# Fitting a Minibinder to Decarboxylase CPUR_05434

A protein surface that mixes nonpolar side chains with charged and hydrogen-bonding groups poses a chemical problem: a partner must cover the oily parts without taking water from polar groups and leaving them unpaired. The largely helical site considered here, on decarboxylase CPUR_05434 from leotiomyceta, is such a surface. Its partner is a 67-residue minibinder that presents two helices to it.

Target sequence: MKMGMAKHSPRNKEYLCLTICGYRKEGMSEEAYRNHMVNVSAPMTKDLMVKYGIRRWTQIHNQNATRALMAELFDPQMCRLADFDCFSQVVFDNIEDYKRMKQDPWYKKHLMHDHEMFADTKRSMMTIGWIKEFVVDGKAV

Starting binder sequence: SSSANLTPDQLLQNFKNFVELLAKAMAEDQKRSGGDAPHTPEENKKFLDQIMKRYEEFVEDMKEAEQ

Structure prediction before any mutation:
């Protein structure tokens, strides 16, 4: 059966992933930046994300030690390296759940301005796209 | 309650640790700049105190929400 571009069921539902490509605030060490995001911001935020049906929230911290590993993976066909400090990715069913979370009084009181503590928001970028998984925990899916 | 979920007191300790790291970074910036840092030590301390107050408010609200 061919249904064009339409989705039929929860099993076939595509999930959205918002990616924040972040730069640390001027003068902030990579240690303080990661510590805030992992040990302050995330613990403050994750329960609210669960409340609004967020399926996954992950962070990738691009520190000097991990950047150095790129020399071991050099690819002459793709040799430009991104310099973002962090990729923060939030996976959800629909944009309305994410929008409702941002309108929650708890979010507005405690979370809305937290990024000002650690992020250079003038340089930071965002994108949103469909997420698809092919290998999870070492198994093809 | 599992070890994956922080108690309010454990979270407050994380906040204190972060403020300490931030204070260290500000002090190193002061030394490296030779007095040309954008903010005085007094201004930095005031900022850190304000941040810690906001974190304490969060923990208080968290405790109230859990009852």
């Amino acid at each position: 059966m061919k249904m064009g571009m339409a989705k039929h069921s929860p099993r076939n539902k595509e999930y959205l992933c918002l990616t924040i490509c972040g730069y640390r605030k001027e003068g902030m060490s990579e240690e303080a930046y990661r510590n805030h995001m992992v040990n302050v911001s995330a613990p403050m935020t994750k329960d609210l994300m669960v409340k609004y049906g967020i399926r996954r929230w992950t962070q990738i911290h691009n520190q000097n030690a991990t950047r150095a590993l790129m020399a071991e993976l050099f690819d002459p066909q793709m040799c430009r390296l991104a310099d973002f400090d962090c990729f923060s990715q939030v996976v959800f069913d629909n944009i309305e759940d994410y929008k409702r979370m941002k309108q929650d009084p708890w979010y507005k009181k405690h979370l809305m301005h937290d990024h000002e503590m650690f992020a250079d928001t003038k340089r930071s970028m965002m994108t949103i796209g469909w997420i698809k998984e092919f290998v999870v925990d070492g198994k093809a899916v | 309650s599992s070890s994956a979920n922080l108690t309010p007191d454990q979270l407050l300790q994380n906040f204190k640790n972060f403020v300490e790291l931030l204070a260290k970074a500000m002090a190193e910036d002061q030394k490296r700049s030779g007095g040309d840092a954008p903010h005085t030590p007094e201004e930095n301390k005031k900022f850190l105190d304000q941040i810690m107050k906001r974190y304490e408010e969060f923990v208080e609200d968290m405790k109230e929400a859990e009852q």

All structures here are computed models, and all binding outcomes are predicted from them rather than measured.

Each mutant carries one replacement in the binder and is compared with the parent sequence, meaning the best design up to that point.

## 1. D61A

The D61A mutant is predicted to bind the target less tightly than the parent sequence. Binder D61, in helix 2, lies against target W106 and H110, forms a salt bridge with target K109, and hydrogen-bonds to H110. Alanine has no carboxylate to make these polar interactions, which plausibly explains the loss, although the mutant cannot be placed on the target with confidence. D61 stays.

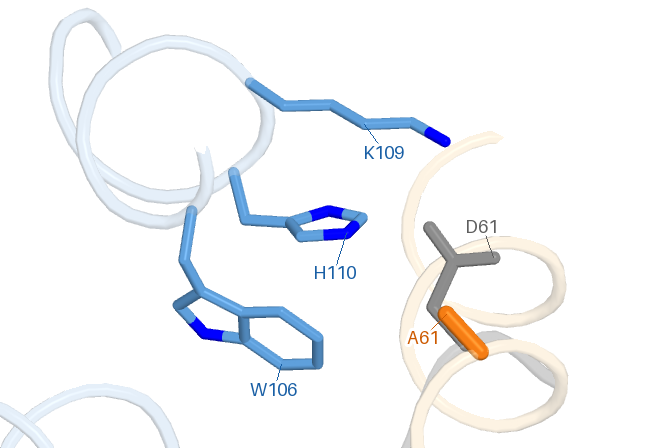
D61A overlaid on the parent pose, with the old side chain in gray, the new one in orange, and target W106, K109 and H110 in blue. Throughout, dashed lines are the polar contacts of just the one model drawn; a bond that most other predictions lack is treated as absent in the text.

## 2. D61K

Predicted binding after D61K is worse than that of the parent sequence. Lysine puts a positive charge where aspartate pairs with the positive target K109. No reliable arrangement of the complex emerges, so repulsion is only an inference. Alanine and lysine both lack the carboxylate, and its absence may be explanation enough. The parent is kept.

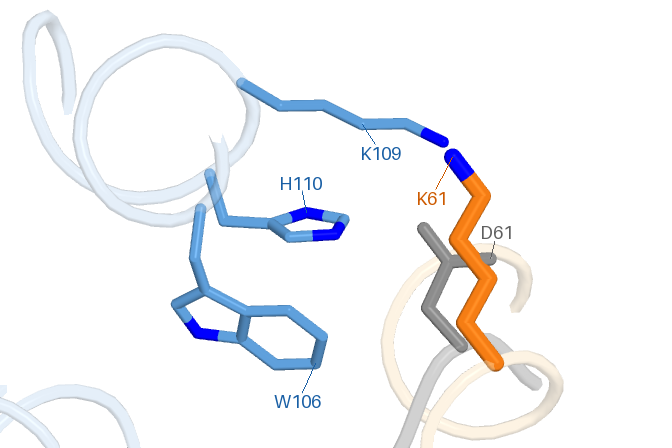
D61K overlaid on the parent pose, beside target W106, K109 and H110.

## 3. Y55T

Y55T counts as a predicted loss for binding. Binder Y55, in helix 2, hydrogen-bonds to target H36 and rests against target V40. Threonine also carries a hydroxyl, but holds it much closer to the backbone, and its branched side chain suits a helix poorly. The mutant's placement is uncertain, but the reach and surface of the ring probably matter. Y55 is retained.

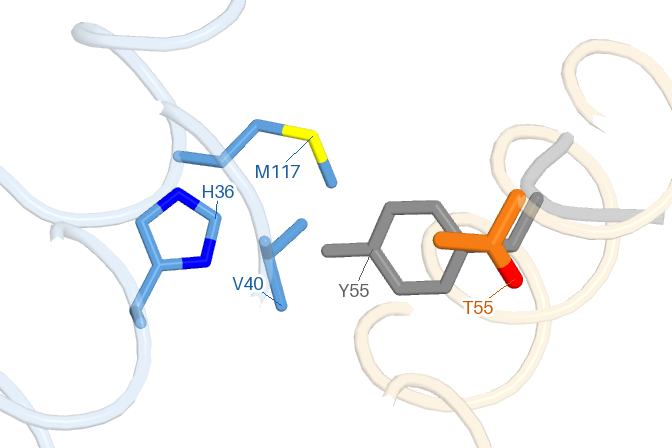
Y55T with target H36, V40 and M117.

## 4. N17E

The computed consequence of N17E is weakened binding. Binder N17, in helix 1, makes no consistent contact with the target, and the glutamate mutant has no dependable bound model. The contacts do not explain this result. N17 remains.

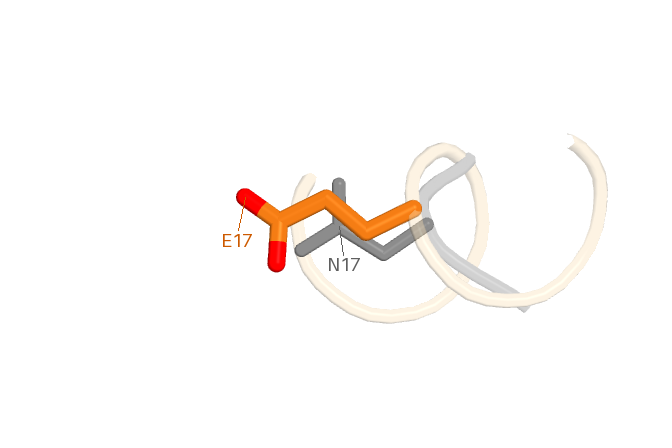
N17E overlaid on the parent pose, with no target residue close enough to be drawn.

## 5. N14H

N14H is expected to weaken the complex with the target. Binder N14, in helix 1, sits against target N39 and hydrogen-bonds to its backbone. A backbone partner has little freedom to move, so the bulkier histidine ring may be unable to reproduce the geometry of the amide. This reading is tentative because the mutant's position is unresolved. The parent keeps N14.

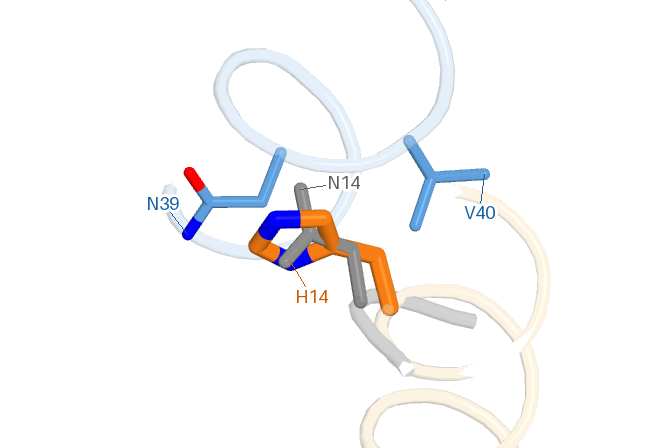
N14H with target N39 and V40.

## 6. N5L

The modelled complex with the N5L mutant is less tight than that with the parent sequence. Binder N5 lies in the loop before helix 1 and only grazes target K46. Leucine may be a poor match for a position beside a charged group, but so slight a contact explains little, and the mutant gives no trustworthy pose. The replacement is dropped.

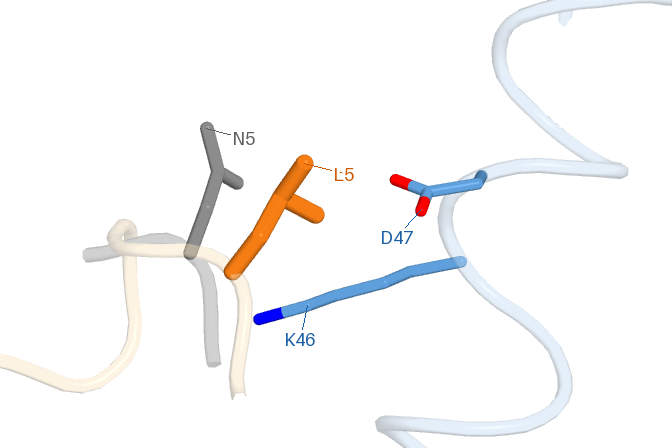
N5L with target K46 and D47.

## 7. D29E

Predicted binding after D29E is better than that of the parent sequence. Neither residue at this helix 1 position touches the target consistently, so the contacts offer no explanation. Glutamate keeps the negative charge and generally favors helices more than aspartate does, which suggests a possible indirect benefit. D29E becomes part of the parent sequence.

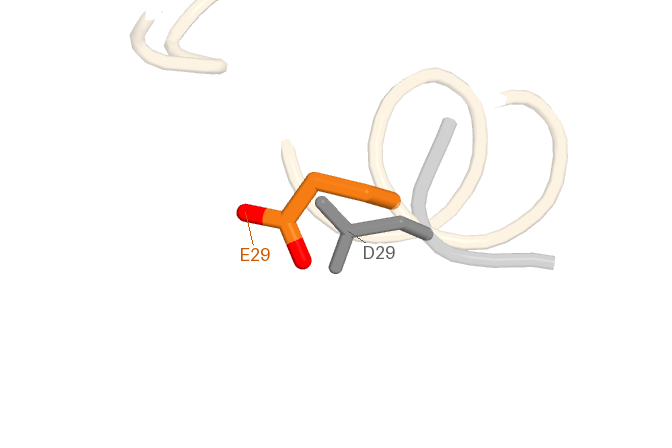
D29E, with no target residue near enough to be shown.

## 8. D61H

D61H amounts to a large predicted loss for binding. Histidine can form hydrogen bonds, but it cannot supply the negative charge that binder D61 offers to target K109. Its ring may also fit awkwardly beside target W106 and H110, though the model is too uncertain to show this. Alanine, lysine and histidine all fall short here, consistent with a need for the carboxylate. D61 is again retained.

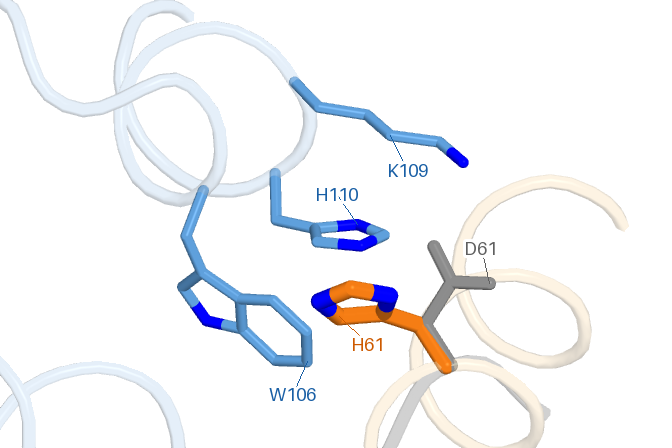
D61H overlaid on the parent pose, near target W106, K109 and H110.

## 9. L11E

The predicted consequence of L11E is greatly weakened binding. Binder L11, in helix 1, lies against the nonpolar ring of target P43, whereas the glutamate mutant finds no well-defined position. A carboxylate covering that ring would have to shed water without receiving a hydrogen bond from the proline, a likely source of the penalty. L11 stays.

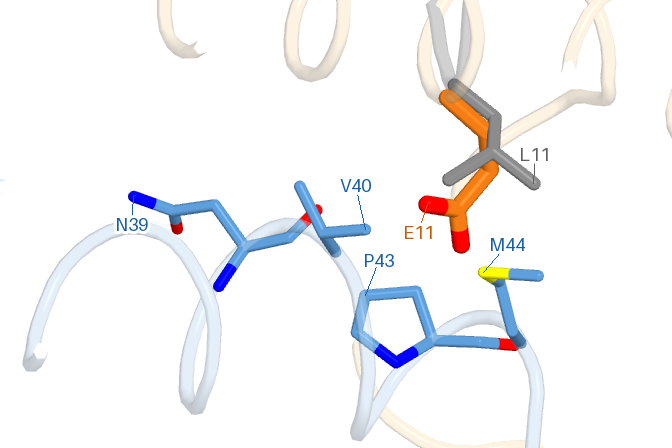
L11E overlaid on the parent pose, with target N39, V40, P43 and M44.

## 10. A25D

A25D is expected to strengthen the complex greatly. Binder A25, in helix 1, merely brushes target G27. Aspartate settles against target M28 and S29 in the same loop, and hydrogen-bonds to both the backbone and the side chain of S29.

Loops often expose backbone groups that a helix would satisfy internally, and a carboxylate is well shaped to accept hydrogen bonds from a backbone amide and a neighboring hydroxyl together. That pairing probably accounts for the gain. The parent sequence now carries A25D+D29E.

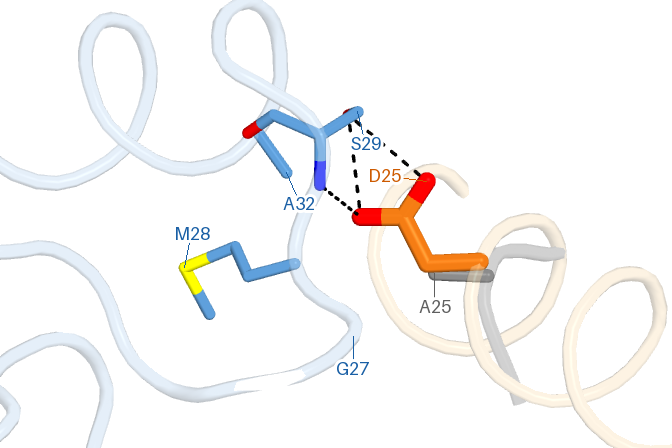
A25D with target G27, M28, S29 and A32.

## 11. D25T

The D25T mutant is predicted to hold the target less tightly than the parent sequence. Threonine makes only glancing contact with target G27, S29 and A32. The hydrogen bonds to S29 disappear, as does the packing against target M28. Polarity alone therefore seems insufficient, since the polar atoms must also reach their partners. D25 is kept.

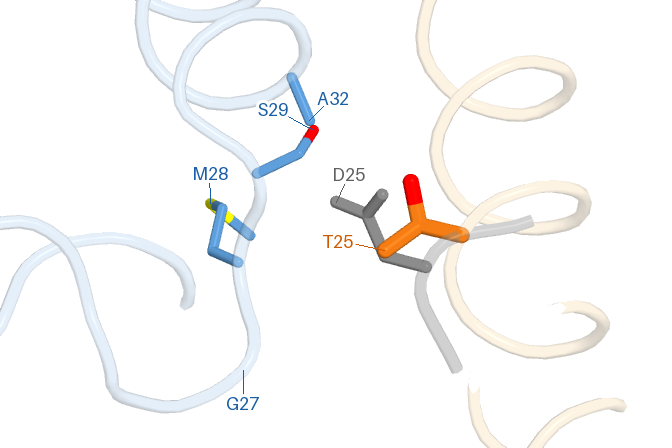
D25T with target G27, M28, S29 and A32.

## 12. M62W

Computed binding after M62W is about on par with that of the parent sequence. Binder M62, in helix 2, just skims target W106, and tryptophan does no more. The larger ring apparently adds little because it does not come into close contact. With no clear advantage to the replacement, M62 remains.

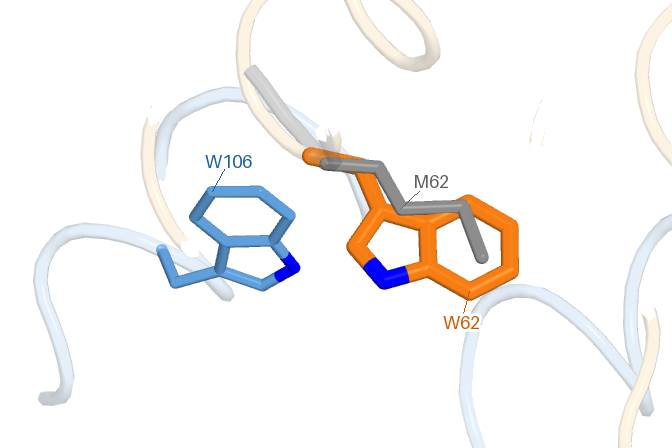
M62W with target W106.

## 13. L21Q

L21Q registers as a heavy loss in predicted binding. Binder L21, in helix 1, fits against target E31, A32 and N35. The polar E31 and N35 might seem to invite glutamine, but their side chains also contain nonpolar carbon, which can form a seat for leucine together with the methyl group of A32. Losing this packing is a reasonable explanation, though no convincing model of the mutant complex confirms it. L21 is retained.

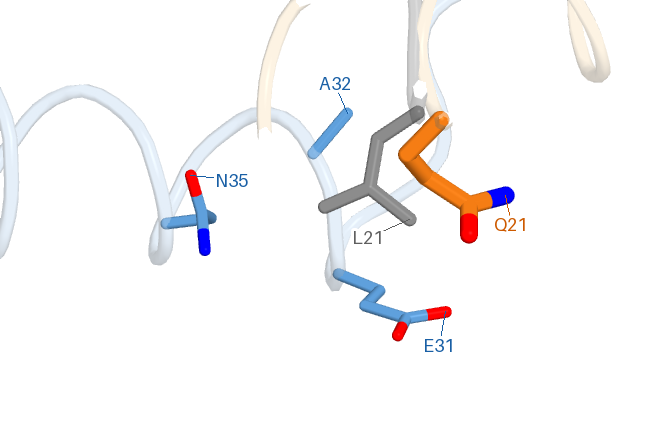
L21Q overlaid on the parent pose, with target E31, A32 and N35.

## 14. D25S

The modelled consequence of D25S is weakened binding. Serine preserves a hydrogen bond to the backbone of target S29, but loses the bond to its side chain and the packing against target M28 and S29. Together with alanine and threonine, this suggests that the advantage of aspartate lies in engaging the loop more completely. D25 stays.

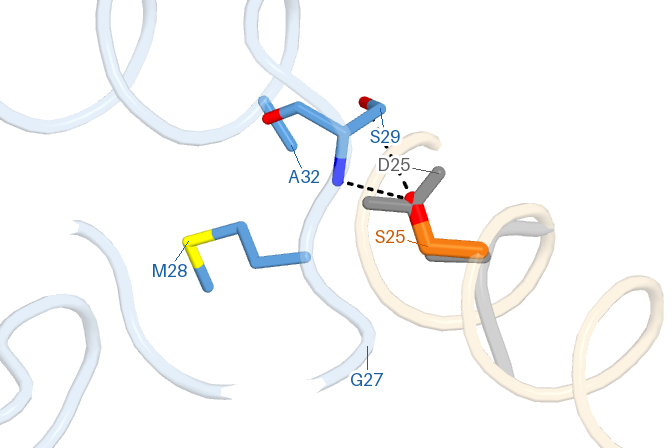
D25S with target G27, M28, S29 and A32.

## 15. I51L

I51L is expected to make the complex much stronger. Binder I51, in helix 2, contacts target M117, while leucine contacts both M117 and F118. The change extends to its neighbors: binder F18, L22 and F47 also gain contact with target F118, although binder Y55 loses its hydrogen bond to target H36.

Leucine and isoleucine have the same atoms, but leucine branches one carbon farther from the backbone. That shape appears to let a nonpolar cluster close around target F118, outweighing the lost hydrogen bond. I51L joins the parent sequence.

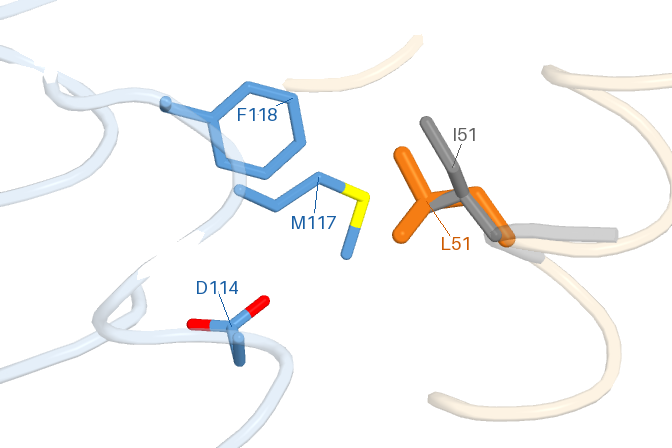
I51L with target D114, M117 and F118.

## 16. N14L

The N14L mutant is predicted to bind far less tightly than the parent sequence. Leucine still lies against target N39 but cannot hydrogen-bond to its backbone, and binder F18 also loses contact with target M28. Because leucine roughly matches asparagine in shape, the result points to the amide group. The earlier histidine mutant suggests that its precise geometry matters too. N14 is kept.

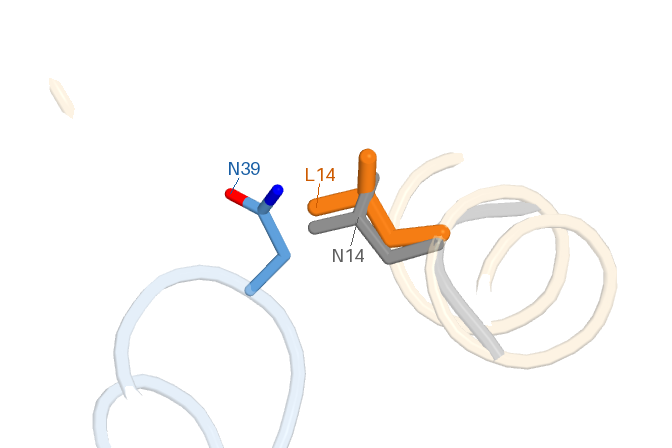
N14L with target N39.

## What this target wants from a binder

The best design overall is A25D+D29E+I51L. It has a confidently modelled interface and is predicted to bind far better than the starting binder.

Final binder sequence: SSSANLTPDQLLQNFKNFVELLAKDMAEEQKRSGGDAPHTPEENKKFLDQLMKRYEEFVEDMKEAEQ

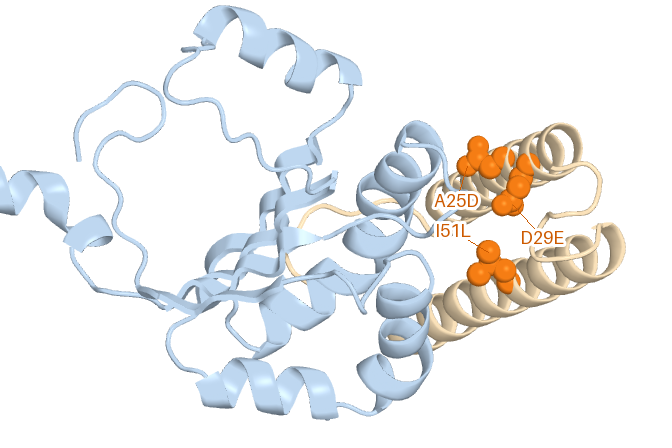
The whole final complex, with the target in pale blue, the binder in pale orange, and the side chains of A25D+D29E+I51L as orange spheres.

The predictions favor a nonpolar center built from both binder helices. Binder L6 and L11 cover target P43, binder F15 meets target V40 and M44, and binder F58 lies against target M44, W106 and H110. Binder L21 rests on target E31, A32 and N35. Binder F18, L22, F47 and L51 gather around target F118, with leucine preferred to isoleucine at position 51. Of these positions, only 11, 21 and 51 are tested by replacement, so the roles of the others rest on modelled contacts.

Around this center, the predictions favor closely matched polar groups: asparagine at binder position 14 for the backbone of target N39, aspartate at 25 for target S29, and aspartate at 61 for target K109 and H110. Binder E57 also pairs with target K109. Tyrosine is favored at 55, where in the final model it contacts target V40 and M44 and hydrogen-bonds to target D114. Glutamate is preferred to aspartate at 29, for reasons the contacts do not reveal.

The predictions disfavor charged or polar replacements for binder L11 and L21, a short side chain in place of Y55, and loss of the amide at 14 or the carboxylates at 25 and 61. Positions with little contact also call for care: N5L and N17E both lower predicted binding, while extra bulk at 62 brings no clear benefit.